Nanobody changes at the interface with a Verruc_Plancto-restricted protein

The target is the Verruc_Plancto-restricted protein from a Planctomycetota bacterium: MNDALEERLGTLCRRDPRYTRNAYTFVLEALDRTIQRLEAARTTSRHVGGKELLAGIRDFGRERFGPMAKEVFNHWGVLATEDFGQIVFNMISIGLLQRRPQDSIQDFADGYDFERVFERDYRVRVPWEELKS

The starting nanobody, numbered sequentially along its chain: QVQLAESGGGLVQAGGSLRLSCAASGRTSNILSMGWFRQAPGKERDFVAGIFIVNGNTYYADSVKGRFTITRDNYKNTLYLQMDSLKPEDTAVYYCKGLVPSDDGNGLYYVWGQGTLVTVSS

The predicted pose of the binder on its target:
């Protein structure tokens, strides 16, 4: 484990006890995965805004946790997309992430409903033929 | 600062194998993730494989799953890409990428290596 990151995660959790360490590391990993997809799509210059990150969090949450993603997020203290916004801005406040002038915590407001995207929409999108192997 | 240097590229026949290395130097204890991208002549740069250092999770492009394996040696600060069952379509310049905190603690930035050429002949 990166000792510098562990110290920063400790600071984050002490300053805002709503969220666990896993919430922060999940968002960092989702951010990295989102940027990987943008690089693969060959965009000119890509800042990941709040809406792009929320879409990446949805996709990565489905990948990692499937239909259990809502329950996992709730265990971390994350009840709605607004909580992911707070997590991002907590990391900005200690210098772990950097904010552009156009970035706003309001980009995370009313993003999507966890039950809909992880429980209802996930079941529709599973390609069972590909999973037989 | 973190610097990345790739090596291990070369010419290989289809069906063969190569192992690429990416040596990281500088403040390497801060690297959050590392990965491999490739760019064929006249084509766009594509993701190949990545590892999130914090938890060790690995990711692969569909085109390389089952053939390529990404690993990291923490003591040597070196990322590896084992490429097996190589195809002519794998011909590209392979780039190493790292996700790194800035020196002054104000955000994250990406570092790229210079690239190493892999040519797979039919």
């Amino acid at each position: 484990m990166n000792d510098a990151l562990e110290e920063r995660l400790g600071t984050l959790c002490r300053r805002d006890p709503r969220y666990t360490r896993n919430a922060y590391t999940f968002v960092l990993e989702a951010l990295d995965r989102t940027i990987q997809r943008l690089e693969a799509a060959r965009t000119t210059s890509r800042h990941v805004g709040g809406k792009e990150l929320l879409a990446g969090i949805r996709d990565f949450g489905r990948e990692r946790f499937g239909p259990m993603a809502k329950e996992v997020f709730n265990h971390w203290g994350v009840l709605a997309t607004e909580d992911f916004g707070q997590i991002v801005f907590n990391m900005i406040s200690i210098g772990l992430l950097q904010r552009r002038p156009q970035d706003s915590i309001q980009d995370f407001a009313d993003g999507y409903d966890f039950e809909r995207v992880f429980e209802r929409d996930y079941r529709v999108r599973v390609p069972w033929e590909e999973l037989k192997s | 600062q973190v610097q990345l240097a790739e090596s291990g590229g070369g010419l290989v026949q289809a069906g063969g194998s190569l192992r690429l290395s990416c040596a990281a130097s500088g403040r390497t204890s801060n690297i959050l993730s590392m990965g491999w991208f490739r760019q064929a002549p006249g084509k766009e740069r594509d993701f190949v494989a990545g590892i999130f250092i914090v938890n060790g999770n690995t990711y692969y492009a569909d085109s390389v799953k089952g053939r390529f394996t990404i690993t990291r040696d923490n003591y040597k600060n070196t990322l590896y890409l084992q490429m097996d069952s190589l195809k002519p379509e794998d011909t590209a310049v392979y780039y190493c990428k790292g996700l790194v905190p800035s020196d002054d603690g104000n955000g994250l930035y990406y570092v790229w290596g210079q690239g190493t050429l892999v040519t797979v002949s039919s």

Every effect described here rests on a computed assessment of a predicted interface, so neither structures nor outcomes are measured.

The first mutant combines F52W and N106D and is predicted to bind about as well as the starting design, which remains the reference. In CDR2, binder Phe52 lies against target Leu28 and Glu29, and the larger tryptophan keeps those contacts while reaching target Asp32. In CDR3, binder residue 106 only grazes target Gly95 and Gln98, whether asparagine or aspartate.

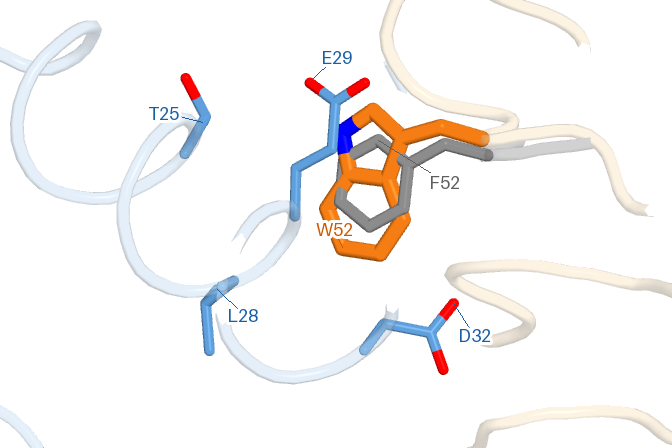
F52W beside target Thr25, Leu28, Glu29 and Asp32, with the old side chain gray, the new one orange and target residues blue. Here and below, any dashes link polar atoms that lie close in one sampled model; a bond that most other predictions lack is treated as absent in the text.

Pairing N55A with L99R is predicted to impair binding severely. In the reference, binder Asn55 hydrogen bonds to target Glu29, and Leu99 in CDR3 rests against target Asp32. The mutant cannot be placed reliably on the target. Alanine gives up a polar side chain and arginine may fit poorly in the leucine's space, but their effects cannot be separated.

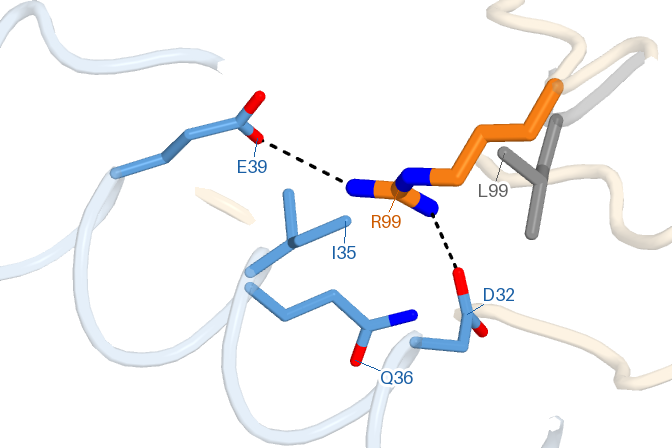
L99R with target Asp32, Ile35, Gln36 and Glu39.

L32G, in CDR1, is predicted to impair binding greatly. Binder Leu32 makes a hydrophobic contact with target Leu5, and the glycine version has no dependable binding geometry. Losing that contact, loosening the loop, or both could be responsible.

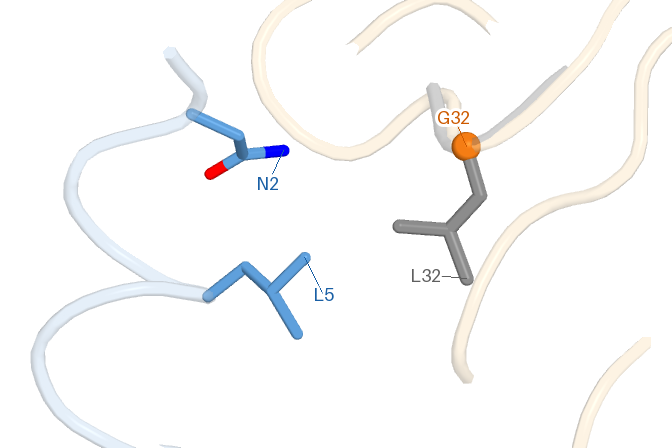
L32G laid onto the reference pose, near target Asn2 and Leu5.

With N106S, predicted binding is essentially unchanged. Serine skims target Gly95 and Gln98 just as asparagine does, suggesting that this side chain contributes little. The starting design stays the reference.

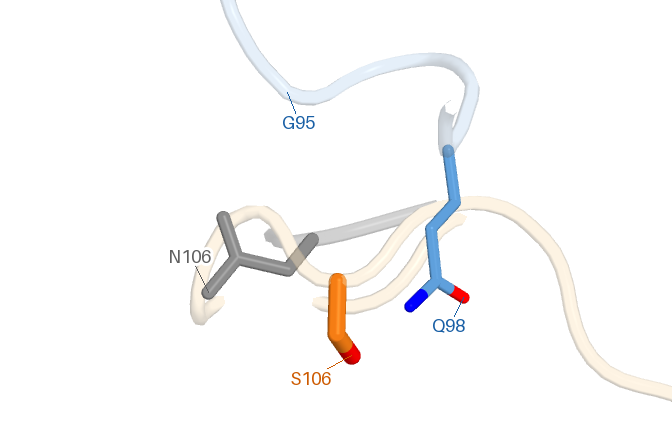
N106S with target Gly95 and Gln98.

Together, V54P and N55S in CDR2 are predicted to improve binding. Binder Val54 sits against target Thr25, whereas proline meets target Leu5. Serine preserves the hydrogen bond to target Glu29, and binder Phe52 gains contact with target Asp32. Proline may stiffen the loop while offering a nonpolar surface to the leucine, though this mutant alone cannot assign the credit. Both changes carry forward in the new reference.

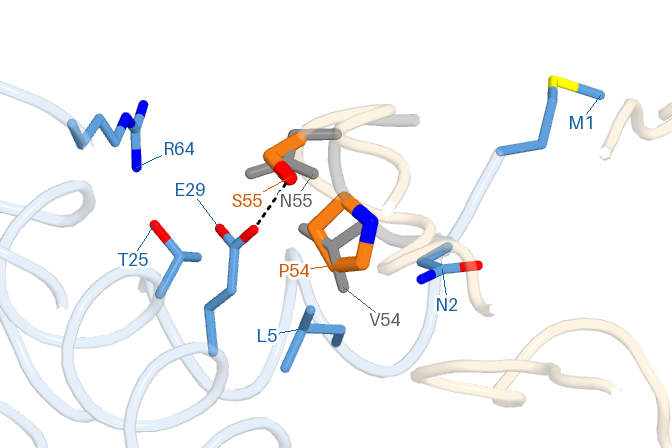
V54P and N55S with target Met1, Asn2, Leu5, Thr25, Glu29 and Arg64.

G107L, in CDR3, is predicted to impair binding sharply. Binder Gly107 forms a backbone-to-backbone hydrogen bond with target Gly95. Leucine keeps it and adds contact with target Leu97 and Gln98, while binder Asn30 and Asn106 gain hydrogen bonds to target Asn2 and Arg8, respectively. However, binder Phe52 leaves target Asp32, and binder Pro101 leaves target Leu96. Accommodating a side chain here may disturb the surrounding fit by more than the new contacts repay.

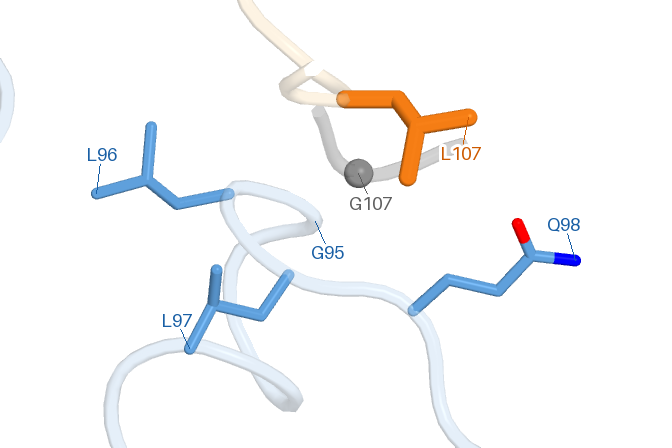
G107L with target Gly95, Leu96, Leu97 and Gln98.

Trying N106S on the current reference leaves predicted binding about the same. Either side chain makes only glancing contact with target Gly95 and Gln98, and the change is not kept.

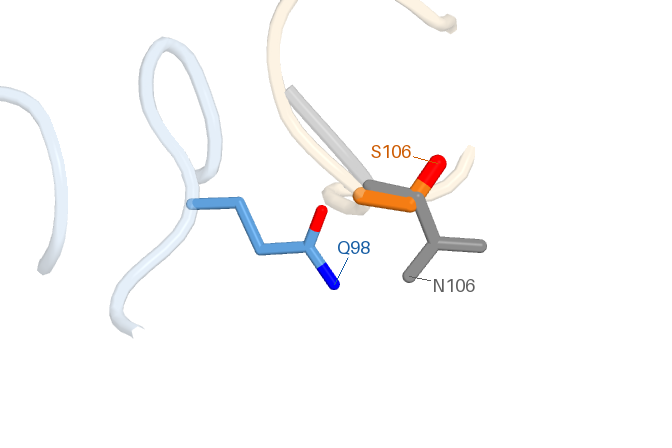
N106S beside target Gln98.

The CDR1 change S33Y is predicted to impair binding severely. Binder Ser33 hydrogen bonds to Asp32 on a target helix, and with tyrosine no reliable complex emerges. Tyrosine also has a hydroxyl, but carries it beyond a large ring that probably cannot fit where serine does.

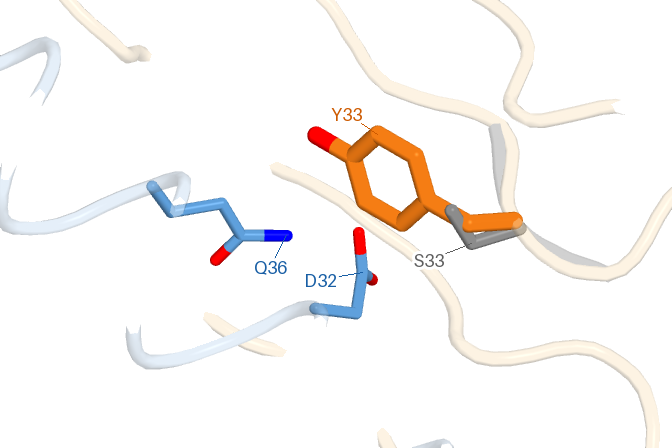
S33Y laid onto the reference pose, with target Asp32 and Gln36.

P101M, in CDR3, is predicted to improve binding and becomes part of the reference. Binder Pro101 contacts target Leu96, and methionine keeps that contact while extending to target Ala4, Leu5 and Arg8. Its flexible, nonpolar chain plausibly suits this largely hydrophobic patch between helix and loop. Elsewhere, the backbone of binder Ser29 gains a hydrogen bond to target Asn2, and binder Tyr110 gains one to target Asp32, which binder Phe52 no longer touches.

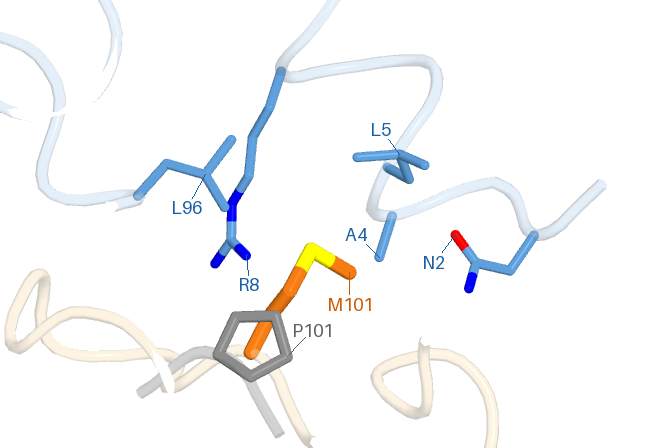
P101M with target Asn2, Ala4, Leu5, Arg8 and Leu96.

A mutant carrying F52A and S102D is predicted to impair binding greatly. Alanine removes the binder ring that covers target Leu28 and Glu29, while aspartate replaces a CDR3 serine whose backbone hydrogen bonds to target Arg8. The resulting complex is too uncertain to read contacts from. Lost aromatic packing is a reasonable suspect, but the aspartate could also contribute.

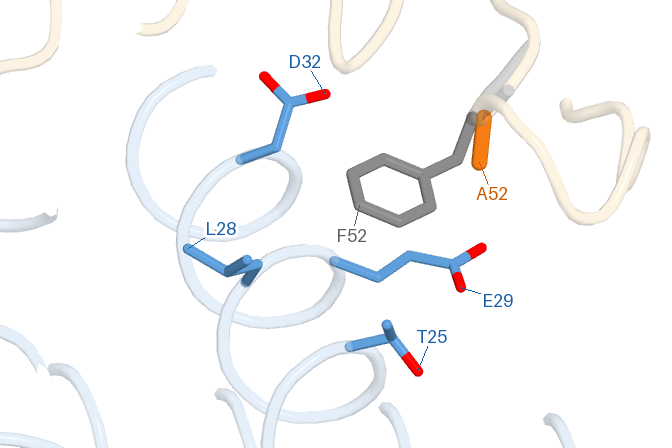
F52A laid onto the reference pose, with target Thr25, Leu28, Glu29 and Asp32.

G107L, now alongside binder Met101, is predicted to impair binding. This time the leucine touches target Gln98 but loses the backbone bond to target Gly95. Binder Leu108 shifts from target Leu97 to Leu96, and target Arg8 bonds to binder Asn106 instead of Ser102. The details differ between backgrounds, but both suggest that leucine forces an unfavorable rearrangement of CDR3.

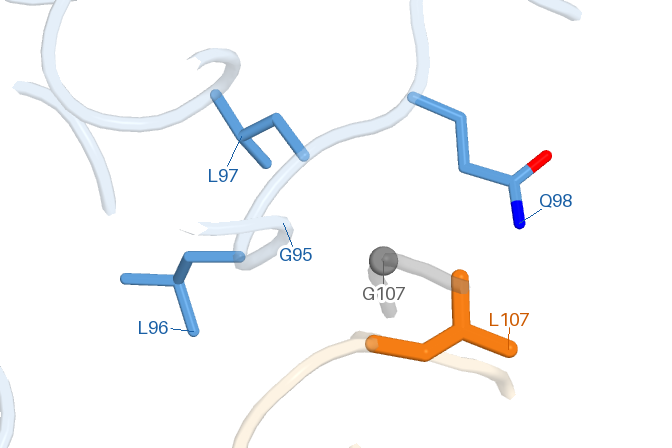
G107L beside the target loop of Gly95, Leu96, Leu97 and Gln98.

Combining I31N in CDR1 with D103W in CDR3 is predicted to impair binding. Binder residue 31 keeps its hydrogen bond to target Asn2, as a backbone interaction can. Binder Asp103 only brushes target Arg8, tryptophan finds no consistent partner, and binder Met101 loses contact with that arginine. Removing a nearby negative charge might unsettle it, but neither change is tested alone.

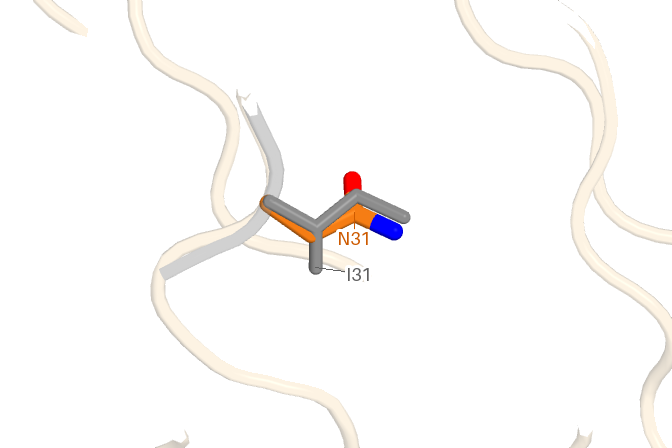
I31N, with no target residue close enough to be drawn.

On its own, F52V is predicted to impair binding severely. With valine replacing the ring against target Leu28 and Glu29, the nanobody has no trustworthy placement. Since the tryptophan-containing mutant is tolerated and the alanine-containing one is not, binder position 52 seems to need a broad, probably aromatic surface.

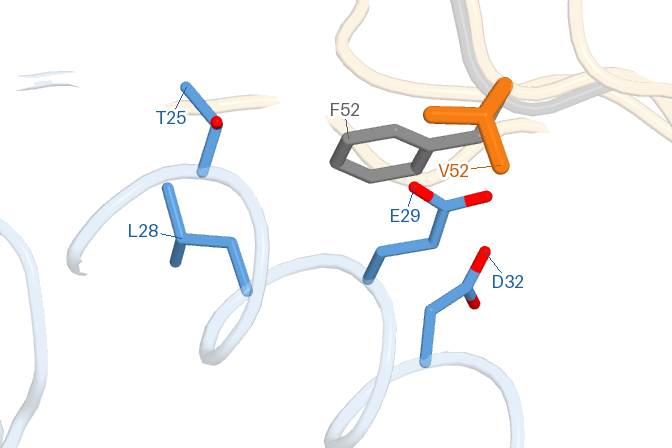
F52V laid onto the reference pose, with target Thr25, Leu28, Glu29 and Asp32.

The CDR3 change L99I is predicted to impair binding by a wide margin. Binder Leu99 rests on target Asp32, whereas isoleucine contacts target Ile35. That aspartate also loses its hydrogen bond from binder Tyr110, although it regains contact with binder Phe52. Leucine and isoleucine are the same size, so the likely issue is shape, with isoleucine branching closer to the backbone.

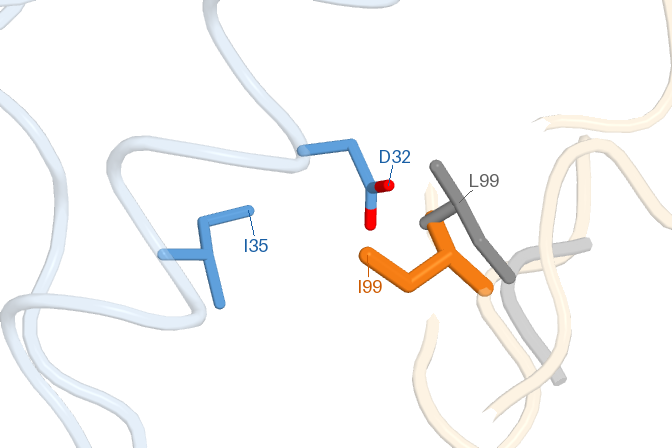
L99I with target Asp32 and Ile35.

S55N restores the starting residue and has no appreciable effect on predicted binding, so the reference keeps Ser55. Both side chains hydrogen bond to target Glu29. This suggests that V54P supplies the gain in the earlier CDR2 pair, although the background now includes binder Met101.

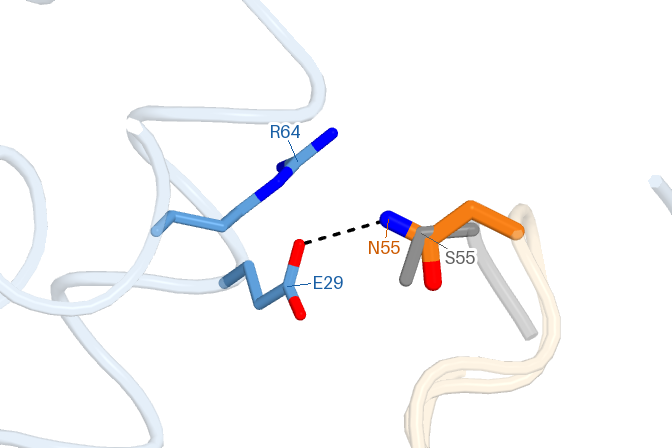
S55N with target Glu29 and Arg64.

S33Y together with G107Q is predicted to impair binding greatly. In the reference these binder positions hydrogen bond to target Asp32 and Gly95, respectively, and the mutant yields no credible arrangement. S33Y alone has a similar effect on an earlier reference, so little can be concluded about the glutamine.

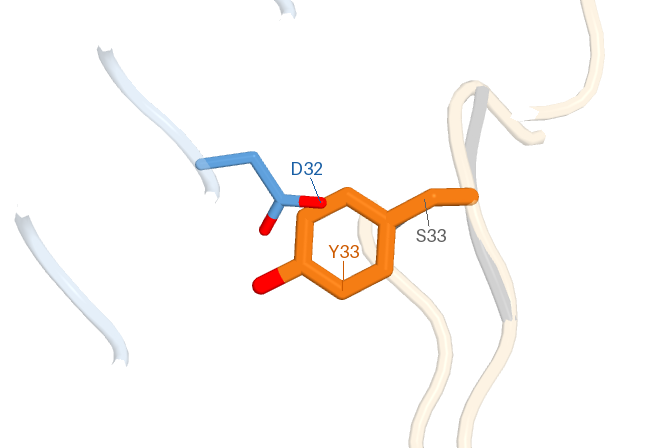
S33Y laid onto the reference pose, beside target Asp32.

For S55T, predicted binding stays level with the reference, and the change is not adopted. Threonine keeps serine's hydrogen bond to target Glu29, and both it and binder Asn57 gain packing against that residue. Meanwhile, framework Glu44 of the binder loses its packing against target Arg42, a distant effect that the local contacts do not explain.

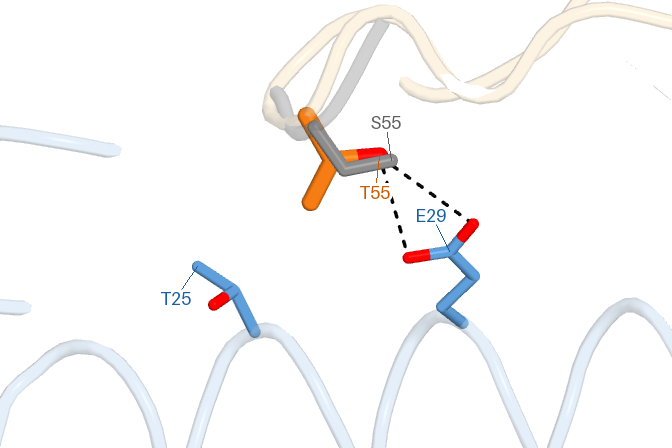
S55T with target Thr25 and Glu29.

The best design carries V54P, N55S and P101M, has a confidently modelled interface, and is predicted to bind far better than the start: QVQLAESGGGLVQAGGSLRLSCAASGRTSNILSMGWFRQAPGKERDFVAGIFIPSGNTYYADSVKGRFTITRDNYKNTLYLQMDSLKPEDTAVYYCKGLVMSDDGNGLYYVWGQGTLVTVSS

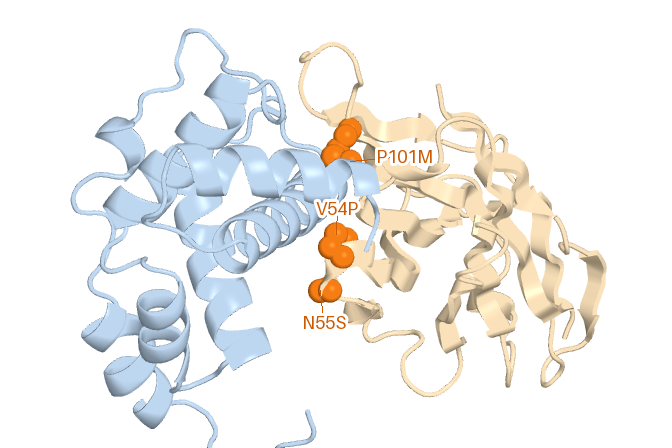
The whole final complex, with the target pale blue, the binder pale orange and the side chains changed by V54P, N55S and P101M as orange spheres.

The predictions favor a binder that closely fits the target helix around Leu28, Glu29 and Asp32. On the binder, that means a large aromatic at 52, a small hydrogen-bonding serine at 33, and leucine at 99, with Tyr110 bonding to target Asp32. Binder position 55 accepts serine, asparagine or threonine, each joining Asn57 and Tyr59 in bonding to target Glu29. The final model also has salt bridges from binder Glu44 to target Arg42 and from binder Lys97 to target Glu39, though no mutant tests them.

Around target Leu5, the predictions favor nonpolar side chains, supplied by binder Leu32, Pro54 and Met101, the last also reaching target Leu96. They prefer glycine at binder 107, against the backbone of target Gly95, while neighboring position 106 tolerates the small polar replacements tried. The changes to avoid on the binder are shrinking 32 or 52, adding bulk at 33 or 107, and reshaping 99, even to isoleucine.